Engineer: The target is 4-hydroxy-4-methyl-2-oxoglutarate aldolase from Pseudomonadota, and the site is made mostly of loops.

The target sequence is: MSSLIYEGKKMKLTTDLCDEYEEDLITGSLQLLPLQFNMYGKKRQIAGEVTTIKALEDNSMVRKTLGSKGDGRILLIDGGGSRRFALMGGDLGQVAEKNSWQGVIVFGCIRDVAELSVLDVGVWALGTCPRKSIKKNSGSINENIYIENVLISSGDYCAADEDGVIISKKKLY

The starting minibinder, 67 residues long, is: SRKAALPAELESLQRRIYQGNRNLNEAAADKENRHTPAGKRRMRENDEELRRLLARYREVMQEYAAA

Structure prediction before any mutation:
């Protein structure tokens, strides 16, 4: 399917990338997120350059960032693993699709599962929560984040599919 | 100065919030905790501590932005 194309190339599976770049796994320039994410968007395979956000129960920076052109990037949100509030829902999913984001990976929760399921973006998250986050303009964009001891920087590369999420310091394609 | 100390305070609060979320999630996943009075009290205490940390985090973030 043409939806499996990234930058004019056929997307590789995370399993194939781990096999191809085994030495990078040893050195740590390729890392696995050791988490079982659930998929909520229509895209089940994404790859792209990473933009990072830290958003602790406040999604102000998520809204600001998704409201800009995504240019095929992946937004990686460190929500601290919180299950108390959703960091995005259907409205922000539509914004992400409109602005050409490949997808969003949330270390935390999302809401509006039915609306997200029909949008042509990837949405990975720990789970769902019906409560929305607050808007008090807190959080950070493009600062380094840690998810389960994996250091992730804006400008890193990500690939995600049904088998998992991998982060690379090097371009994967 | 206060502005110079704020980044370290923010990092400390973020670490404690991350640990608080982990503690709350683990407690909620334990069926015994959800059904016993002691477990319910522990979950409530974890939630209250997390709320205090997040309120403080937002205050410090606002202070940093103003400084």
């Amino acid at each position: 399917m043409s939806s499996l194309i990234y930058e004019g190339k056929k997307m590789k599976l995370t399993t194939d990338l781990c096999d191809e770049y085994e030495e990078d796994l040893i050195t740590g320039s390729l890392q696995l997120l050791p988490l079982q994410f659930n998929m909520y968007g229509k895209k089940r395979q994404i790859a792209g350059e990473v933009t990072t956000i830290k958003a602790l129960e406040d999604n102000s920076m998520v809204r600001k960032t998704l409201g800009s052109k995504g240019d095929g990037r992946i937004l990686l949100i460190d929500g601290g693993g919180s299950r108390r509030f959703a960091l995005m829902g259907g409205d922000l999913g539509q914004v992400a699709e409109k602005n050409s984001w490949q997808g969003v990976i949330v270390f935390g929760c999302i809401r509006d599962v039915a609306e997200l399921s029909v949008l042509d973006v990837g949405v990975w998250a720990l789970g769902t929560c019906p409560r929305k986050s607050i808007k008090k303009n807190s959080g950070s964009i493009n600062e380094n984040i840690y998810i389960e001891n994996v250091l992730i920087s804006s400008g890193d590369y990500c690939a995600a599919d049904e088998d998992g999420v991998i982060i690379s310091k090097k371009k994967l394609y | 100065s206060r502005k110079a100390a704020l980044p370290a305070e923010l990092e400390s609060l973020q670490r404690r919030i991350y640990q608080g979320n982990r503690n709350l999630n683990e407690a909620a996943a334990d069926k015994e905790n959800r059904h016993t009075p002691a477990g319910k009290r522990r979950m409530r205490e974890n939630d209250e501590e997390l709320r205090r940390l997040l309120a403080r985090y937002r205050e410090v973030m606002q202070e940093y932005a103003a400084a």

Analyst: Binder helices 1 and 3 face that site. Every structure and outcome here is a computed prediction, with no experiment to confirm it.

Engineer: Take arginine in place of Pro7 and glutamate in place of Gln14, both in helix 1. Pro7 has no lasting contact, while Gln14 hydrogen-bonds to target Lys54. Does the pair improve complementarity?

Analyst: Yes, predicted binding improves, and this mutant becomes the reference for comparison and further substitution. Glu14 forms a salt bridge with target Lys54, while Arg7 finds no steady partner. The charge pairing plausibly helps, though neither substitution is isolated.

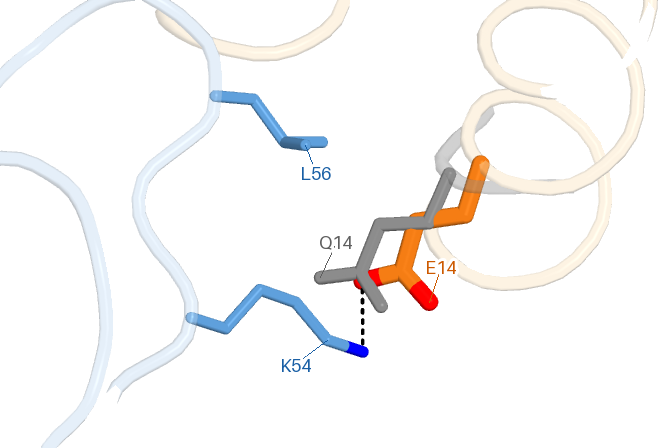
Glutamate in place of Gln14 near target Lys54 and Leu56, with the old side chain gray, the new orange and target residues blue. Only one of the repeated predictions is pictured each time, with dashes for its possible hydrogen bonds; only those that persist from model to model count as bonds in the text.

Engineer: Binder Arg22 forms a salt bridge with target Glu148, and Leu54, in helix 3, rests against target Leu56 and Glu57. What is your verdict on asparagine in place of Arg22 with lysine in place of Leu54?

Analyst: Unfavourable; predicted binding falls sharply. No reliable bound arrangement emerges. Losing the salt bridge or putting charge into a hydrophobic contact could each be responsible.

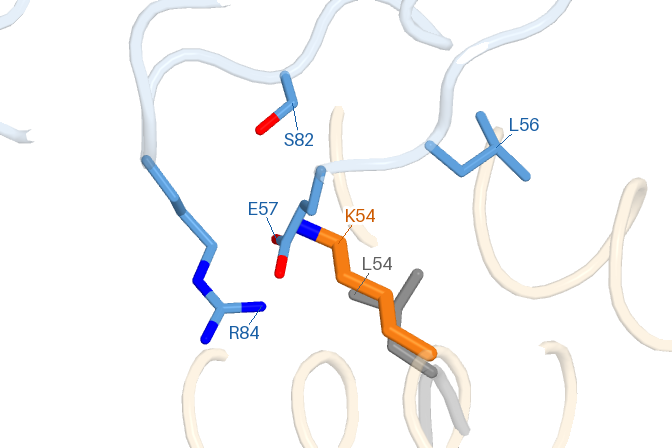
Lysine in place of Leu54, overlaid on the reference pose, with target Leu56, Glu57, Ser82 and Arg84.

Engineer: Binder Glu14 pairs with target Lys54, and Arg58, in helix 3, touches target Ile134. Is binding preserved, improved or reduced with aspartate in place of Glu14 and lysine in place of Arg58?

Analyst: Greatly reduced, in the prediction, and the binder's placement becomes uncertain. Both charges are conserved, so side-chain reach or shape may matter, but the cause is unresolved.

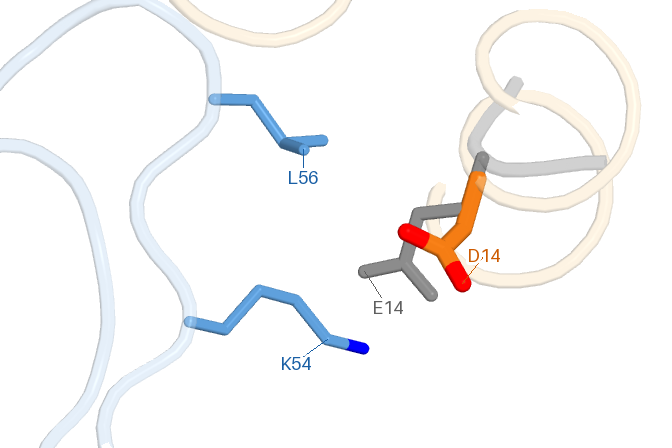
Aspartate in place of Glu14, overlaid on the reference pose, with target Lys54 and Leu56.

Engineer: Asn25, in helix 1, hydrogen-bonds to the target's Gly81 backbone and touches its Arg83. Leu50, in helix 3, lies against target Arg84. Do aspartate in place of Asn25 and phenylalanine in place of Leu50 improve the fit?

Analyst: No, modelled binding is far worse. There is no dependable complex to inspect. The ring might crowd target Arg84, or the loss of the amide's hydrogen bond might hurt.

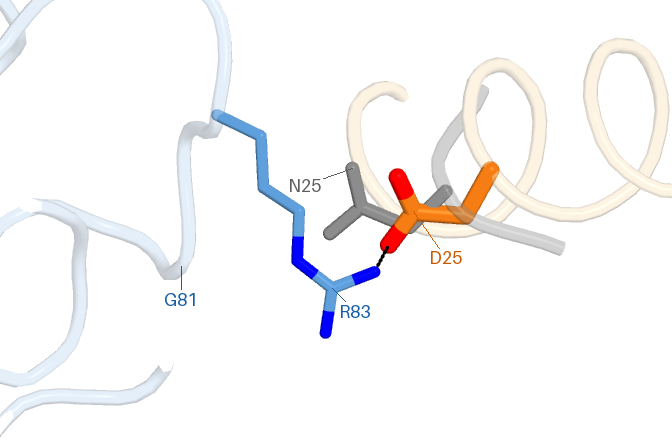
Aspartate in place of Asn25, with target Gly81 and Arg83.

Engineer: How would you judge tyrosine in place of Glu14, the partner of target Lys54?

Analyst: Neutral; predicted binding is about flat, so Glu14 stays. Tyr14 touches target Lys54, Leu56 and Asp78, hydrogen-bonding to the last. Binder Tyr18 trades target Leu56 and Asp78 for Phe107 and the Glu148 backbone. The new contacts may offset the lost salt bridge.

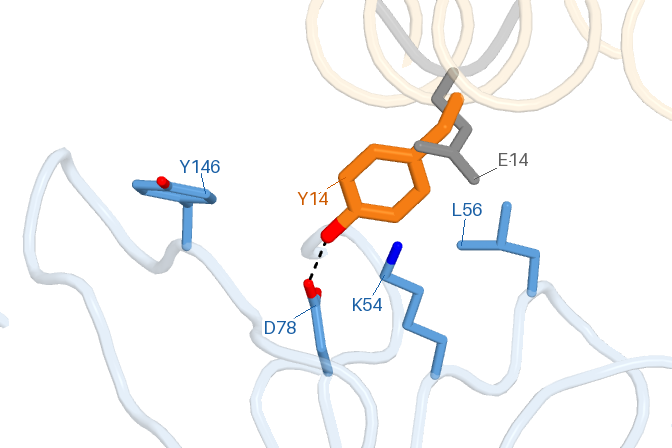
Tyrosine in place of Glu14, with target Lys54, Leu56, Asp78 and Tyr146.

Engineer: What happens to binding with arginine in place of Leu54 alone, where the leucine meets target Leu56 and Glu57?

Analyst: It is predicted to drop steeply, with no credible docked position. Both mutants with a positive charge here fare badly, suggesting that target Leu56 needs a hydrophobic neighbour despite the acid beside it.

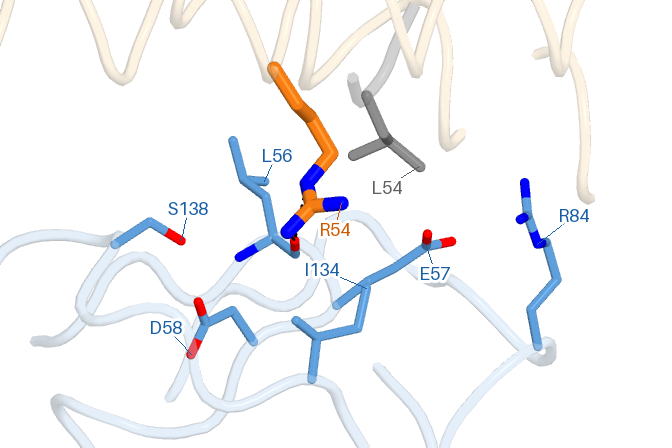
Arginine in place of Leu54, with target Leu56, Glu57, Asp58, Arg84, Ile134 and Ser138.

Engineer: Arg51, in helix 3, sits near the like charge of target Arg84. Does aspartate in place of Arg51 improve complementarity?

Analyst: Yes, computed binding improves, making this the reference. Asp51 forms a salt bridge with target Arg84, although binder Arg22 loses its bridge to target Glu148. Replacing repulsion with attraction probably explains the gain.

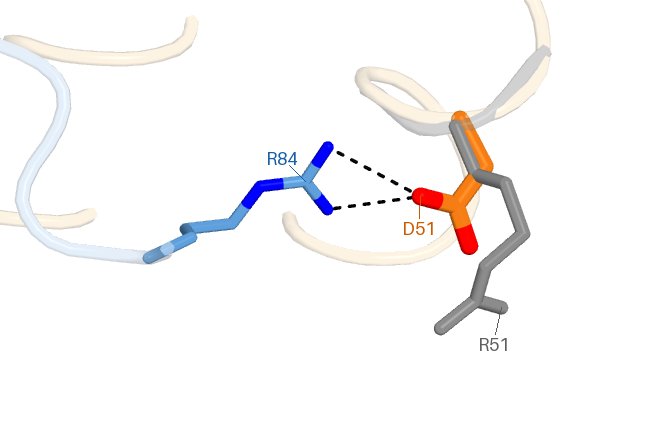
Aspartate in place of Arg51, with target Arg84.

Engineer: Further along helix 3, Arg58 touches target Ile134 and Ala65 has no stable contact. What is the verdict on tyrosine in place of Arg58 with glutamine in place of Ala65?

Analyst: Favourable; predicted binding goes up, and both join the reference. Tyr58 hydrogen-bonds to the target's Leu56 backbone and lies against its Ile134, Lys136 and Ser138. Gln65 bonds to the backbone of target Asn137. Either could contribute by engaging more of these loops.

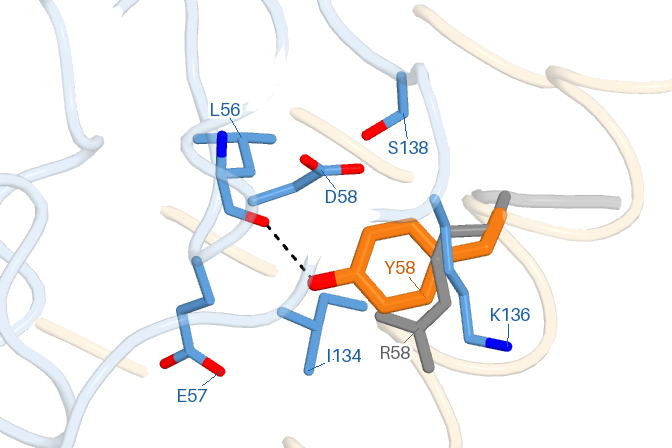
Tyrosine in place of Arg58, with target Leu56, Glu57, Asp58, Ile134, Lys136 and Ser138.

Engineer: Is binding preserved, improved or reduced with lysine in place of Glu14, which bridges to target Lys54?

Analyst: Reduced, according to the prediction. Lys14 still touches target Lys54, but the salt bridge is gone and the two positive charges probably repel.

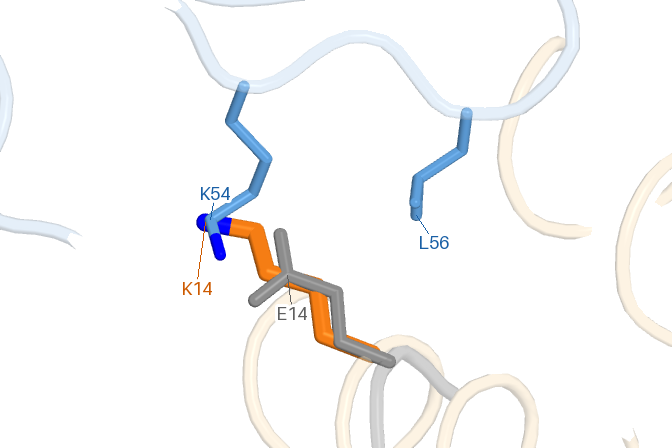
Lysine in place of Glu14, with target Lys54 and Leu56.

Engineer: Binder Tyr58 contacts the target's Leu56 backbone, Ile134, Lys136 and Ser138. Does isoleucine in place of Tyr58 improve the fit?

Analyst: No, expected binding is essentially unchanged, and Tyr58 stays. Ile58 retains only target Ile134 and Lys136, so nonpolar packing there seems sufficient without the hydrogen bond.

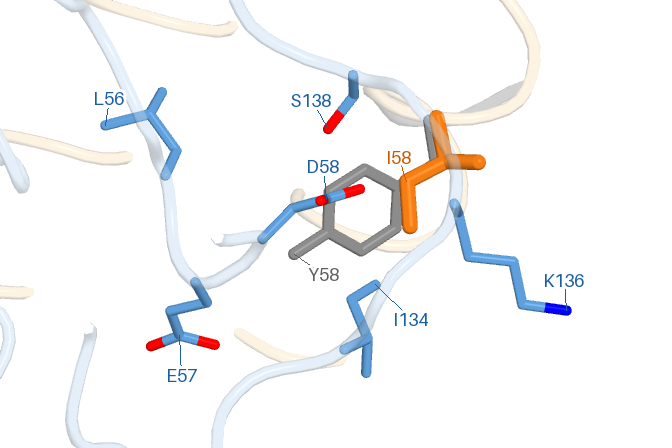
Isoleucine in place of Tyr58, with target Leu56, Glu57, Asp58, Ile134, Lys136 and Ser138.

Engineer: How do you rate asparagine in place of Asp51, a salt-bridge partner of target Arg84?

Analyst: Neutral; modelled binding holds level, and Asp51 stays. Asn51 hydrogen-bonds to target Arg84. Since an uncharged amide does about as well, the earlier gain probably owes much to removing binder Arg51.

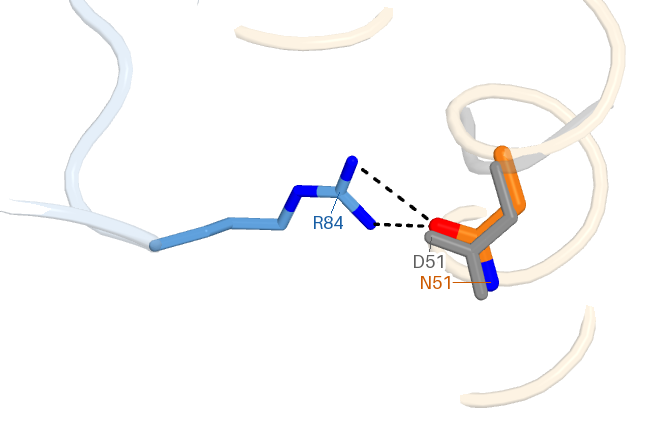
Asparagine in place of Asp51, with target Arg84.

Engineer: Binder Asn25 contacts the target's Gly81 backbone and Arg83. How does binding respond to aspartate in place of Asn25 by itself?

Analyst: It is predicted to be preserved, and Asn25 stays. Asp25 exchanges the backbone bond for a salt bridge with target Arg83, apparently an even trade. That points to Phe50 as the problem in the earlier pair, though the reference has since changed.

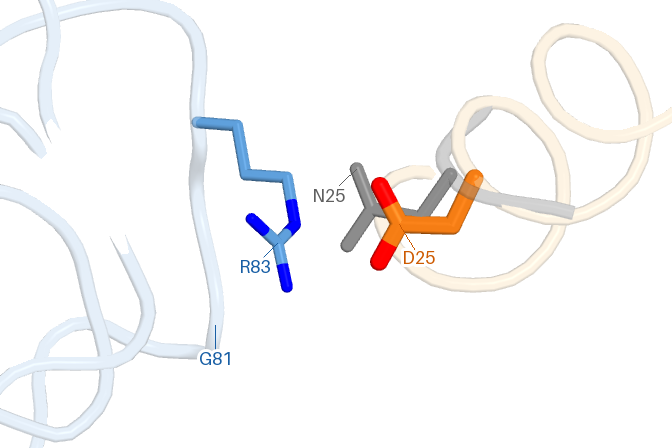
Aspartate in place of Asn25, with target Gly81 and Arg83.

Engineer: Tyr18, in helix 1, rests on target Gly80. Does leucine in place of Tyr18 improve complementarity?

Analyst: No, computed binding is much the same, so Tyr18 remains. Leu18 touches target Gly80 and Phe107, suggesting that a smaller hydrophobic side chain can cover this patch.

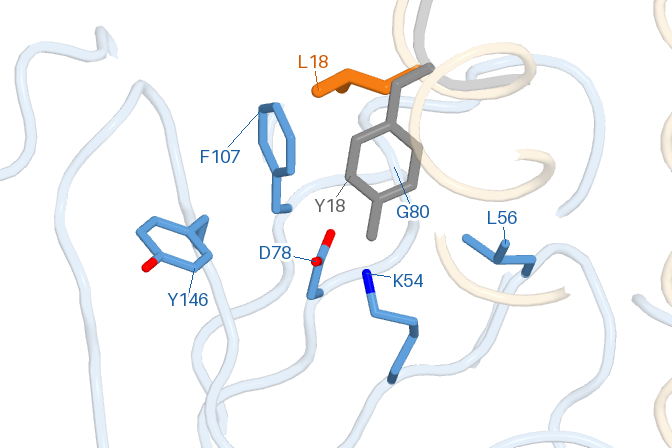
Leucine in place of Tyr18, with target Lys54, Leu56, Asp78, Gly80, Phe107 and Tyr146.

Engineer: Asn21, in helix 1, hydrogen-bonds to the target's Gly80 backbone and touches its Gly81 and Ser82. Binder Gln65 bonds to target Asn137. What verdict goes to leucine in place of Asn21 with threonine in place of Gln65?

Analyst: Neutral; predicted binding is flat, and neither is kept. Leu21 lies against target Gly80 and Ser82, while Thr65 has no steady partner. Binder Tyr58 picks up target Asp58, and binder Asn25 loses target Arg83. Both hydrogen bonds appear dispensable here.

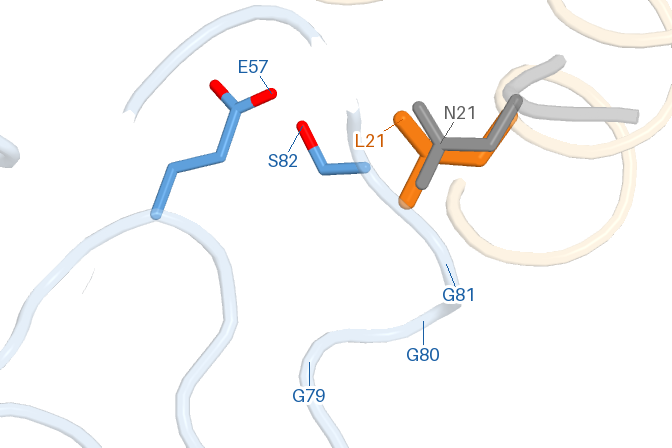
Leucine in place of Asn21, with target Glu57, Gly79, Gly80, Gly81 and Ser82.

Engineer: Binder Glu14 pairs with target Lys54, and binder Tyr18 covers target Gly80. Is binding preserved, improved or reduced with alanine in place of Glu14 and glutamine in place of Tyr18?

Analyst: Preserved, as modelled, so the reference stands. Ala14 still touches target Lys54. Gln18 meets target Phe107 and hydrogen-bonds to the backbones of target Tyr146 and Glu148, perhaps compensating for the missing salt bridge.

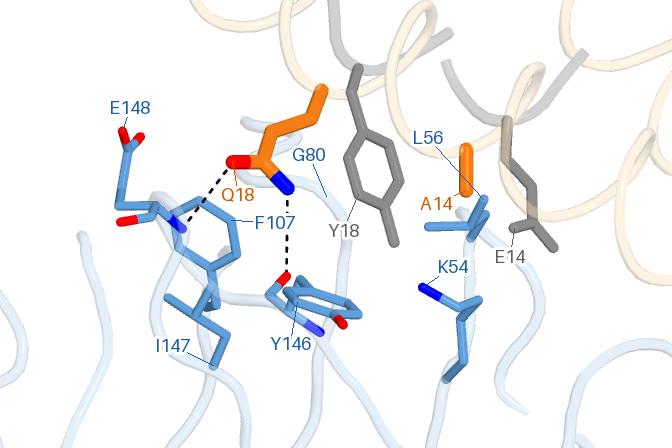
Glutamine in place of Tyr18 and alanine in place of Glu14, with target Lys54, Leu56, Gly80, Phe107, Tyr146, Ile147 and Glu148.

Engineer: Does tyrosine in place of Asn21, which lies along target Gly80 to Ser82, improve the fit?

Analyst: No, predicted binding hardly moves, and Asn21 remains. Tyr21 hydrogen-bonds to target Glu57 and touches target Gly80 and Ser82. Binder Leu54 loses contact with target Leu56, which may cancel any benefit.

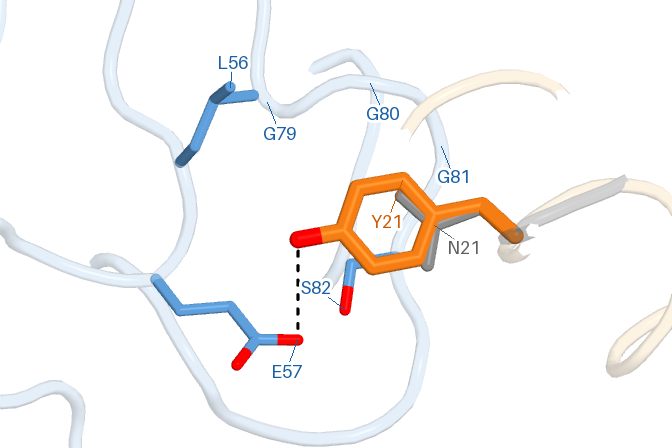
Tyrosine in place of Asn21, with target Leu56, Glu57, Gly79, Gly80, Gly81 and Ser82.

Engineer: Asp47, in helix 3, holds target Arg84 through a salt bridge and a backbone hydrogen bond. Binder Gln65 bonds to target Asn137. How would you judge asparagine in place of Asp47 with lysine in place of Gln65?

Analyst: Neutral; expected binding is level, and neither carries forward. Asn47 keeps the backbone bond and replaces the bridge with a hydrogen bond. Lys65 bonds to the backbones of target Asn137 and Gly139. These polar contacts seem to be adequate replacements.

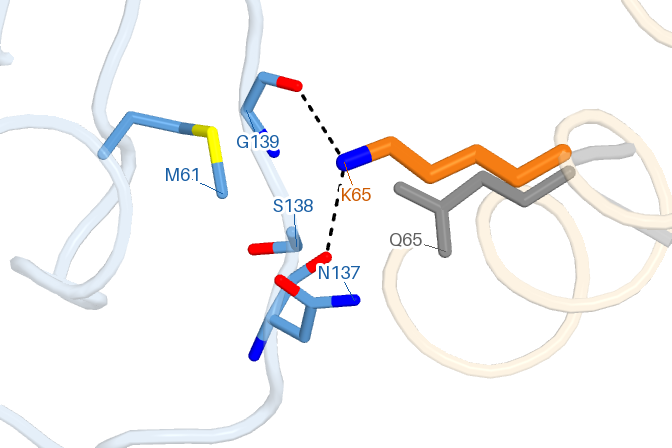
Lysine in place of Gln65, with target Met61, Asn137, Ser138 and Gly139.

Engineer: Binder Tyr18 touches target Gly80, and binder Asn21 contacts target Gly80 to Ser82. What becomes of binding with leucine in place of Tyr18 and glutamine in place of Asn21?

Analyst: Predicted binding is reduced. Leu18 only grazes target Leu56, Asp78 and Gly80. Gln21 touches that glycine without the hydrogen bond, and binder Asn25 loses target Arg83. Leu18 alone is tolerated, so Gln21 or the combination probably loosens the hold on this loop.

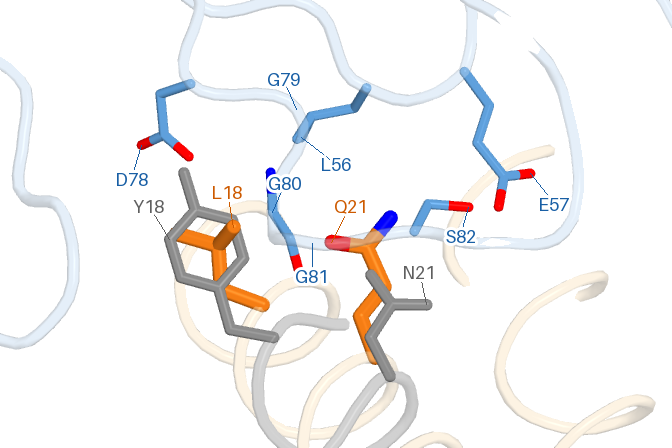
Glutamine in place of Asn21 and leucine in place of Tyr18, with target Leu56, Glu57, Asp78, Gly79, Gly80, Gly81 and Ser82.

Engineer: Which design ranks best overall?

Analyst: The reference carrying Arg7, Glu14, Asp51, Tyr58 and Gln65, which is predicted to bind far better than the start. Its sequence is: SRKAALRAELESLERRIYQGNRNLNEAAADKENRHTPAGKRRMRENDEELDRLLARYYEVMQEYQAA

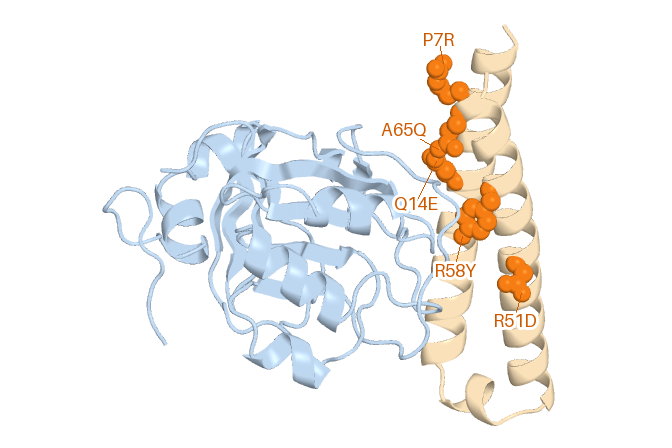
The final complex, with the target pale blue, the binder pale orange and side chains that differ from the start as orange spheres.

Engineer: What does this target want from a binder?

Analyst: The predictions favour hydrophobic cover for target Leu56, supplied by binder Ile17, Leu54 and Tyr57. Around target Arg84, they favour acids or amides at binder positions 47 and 51, alongside packing from Leu24 and Leu50. Tyrosine or isoleucine suits position 58, against target Ile134 and Lys136.

On helix 1, glutamate or tyrosine suits position 14, opposite target Lys54. Binder Tyr18, Asn21 and Asn25 follow the target loop from Gly80 to Arg83, and each accepts some change. Position 65 also appears permissive.

The predictions argue against positive charge at binder positions 14, 51 and especially 54. With less certainty about the residue responsible, they also disfavour phenylalanine at 50, Asp14 together with Lys58, and Leu18 together with Gln21.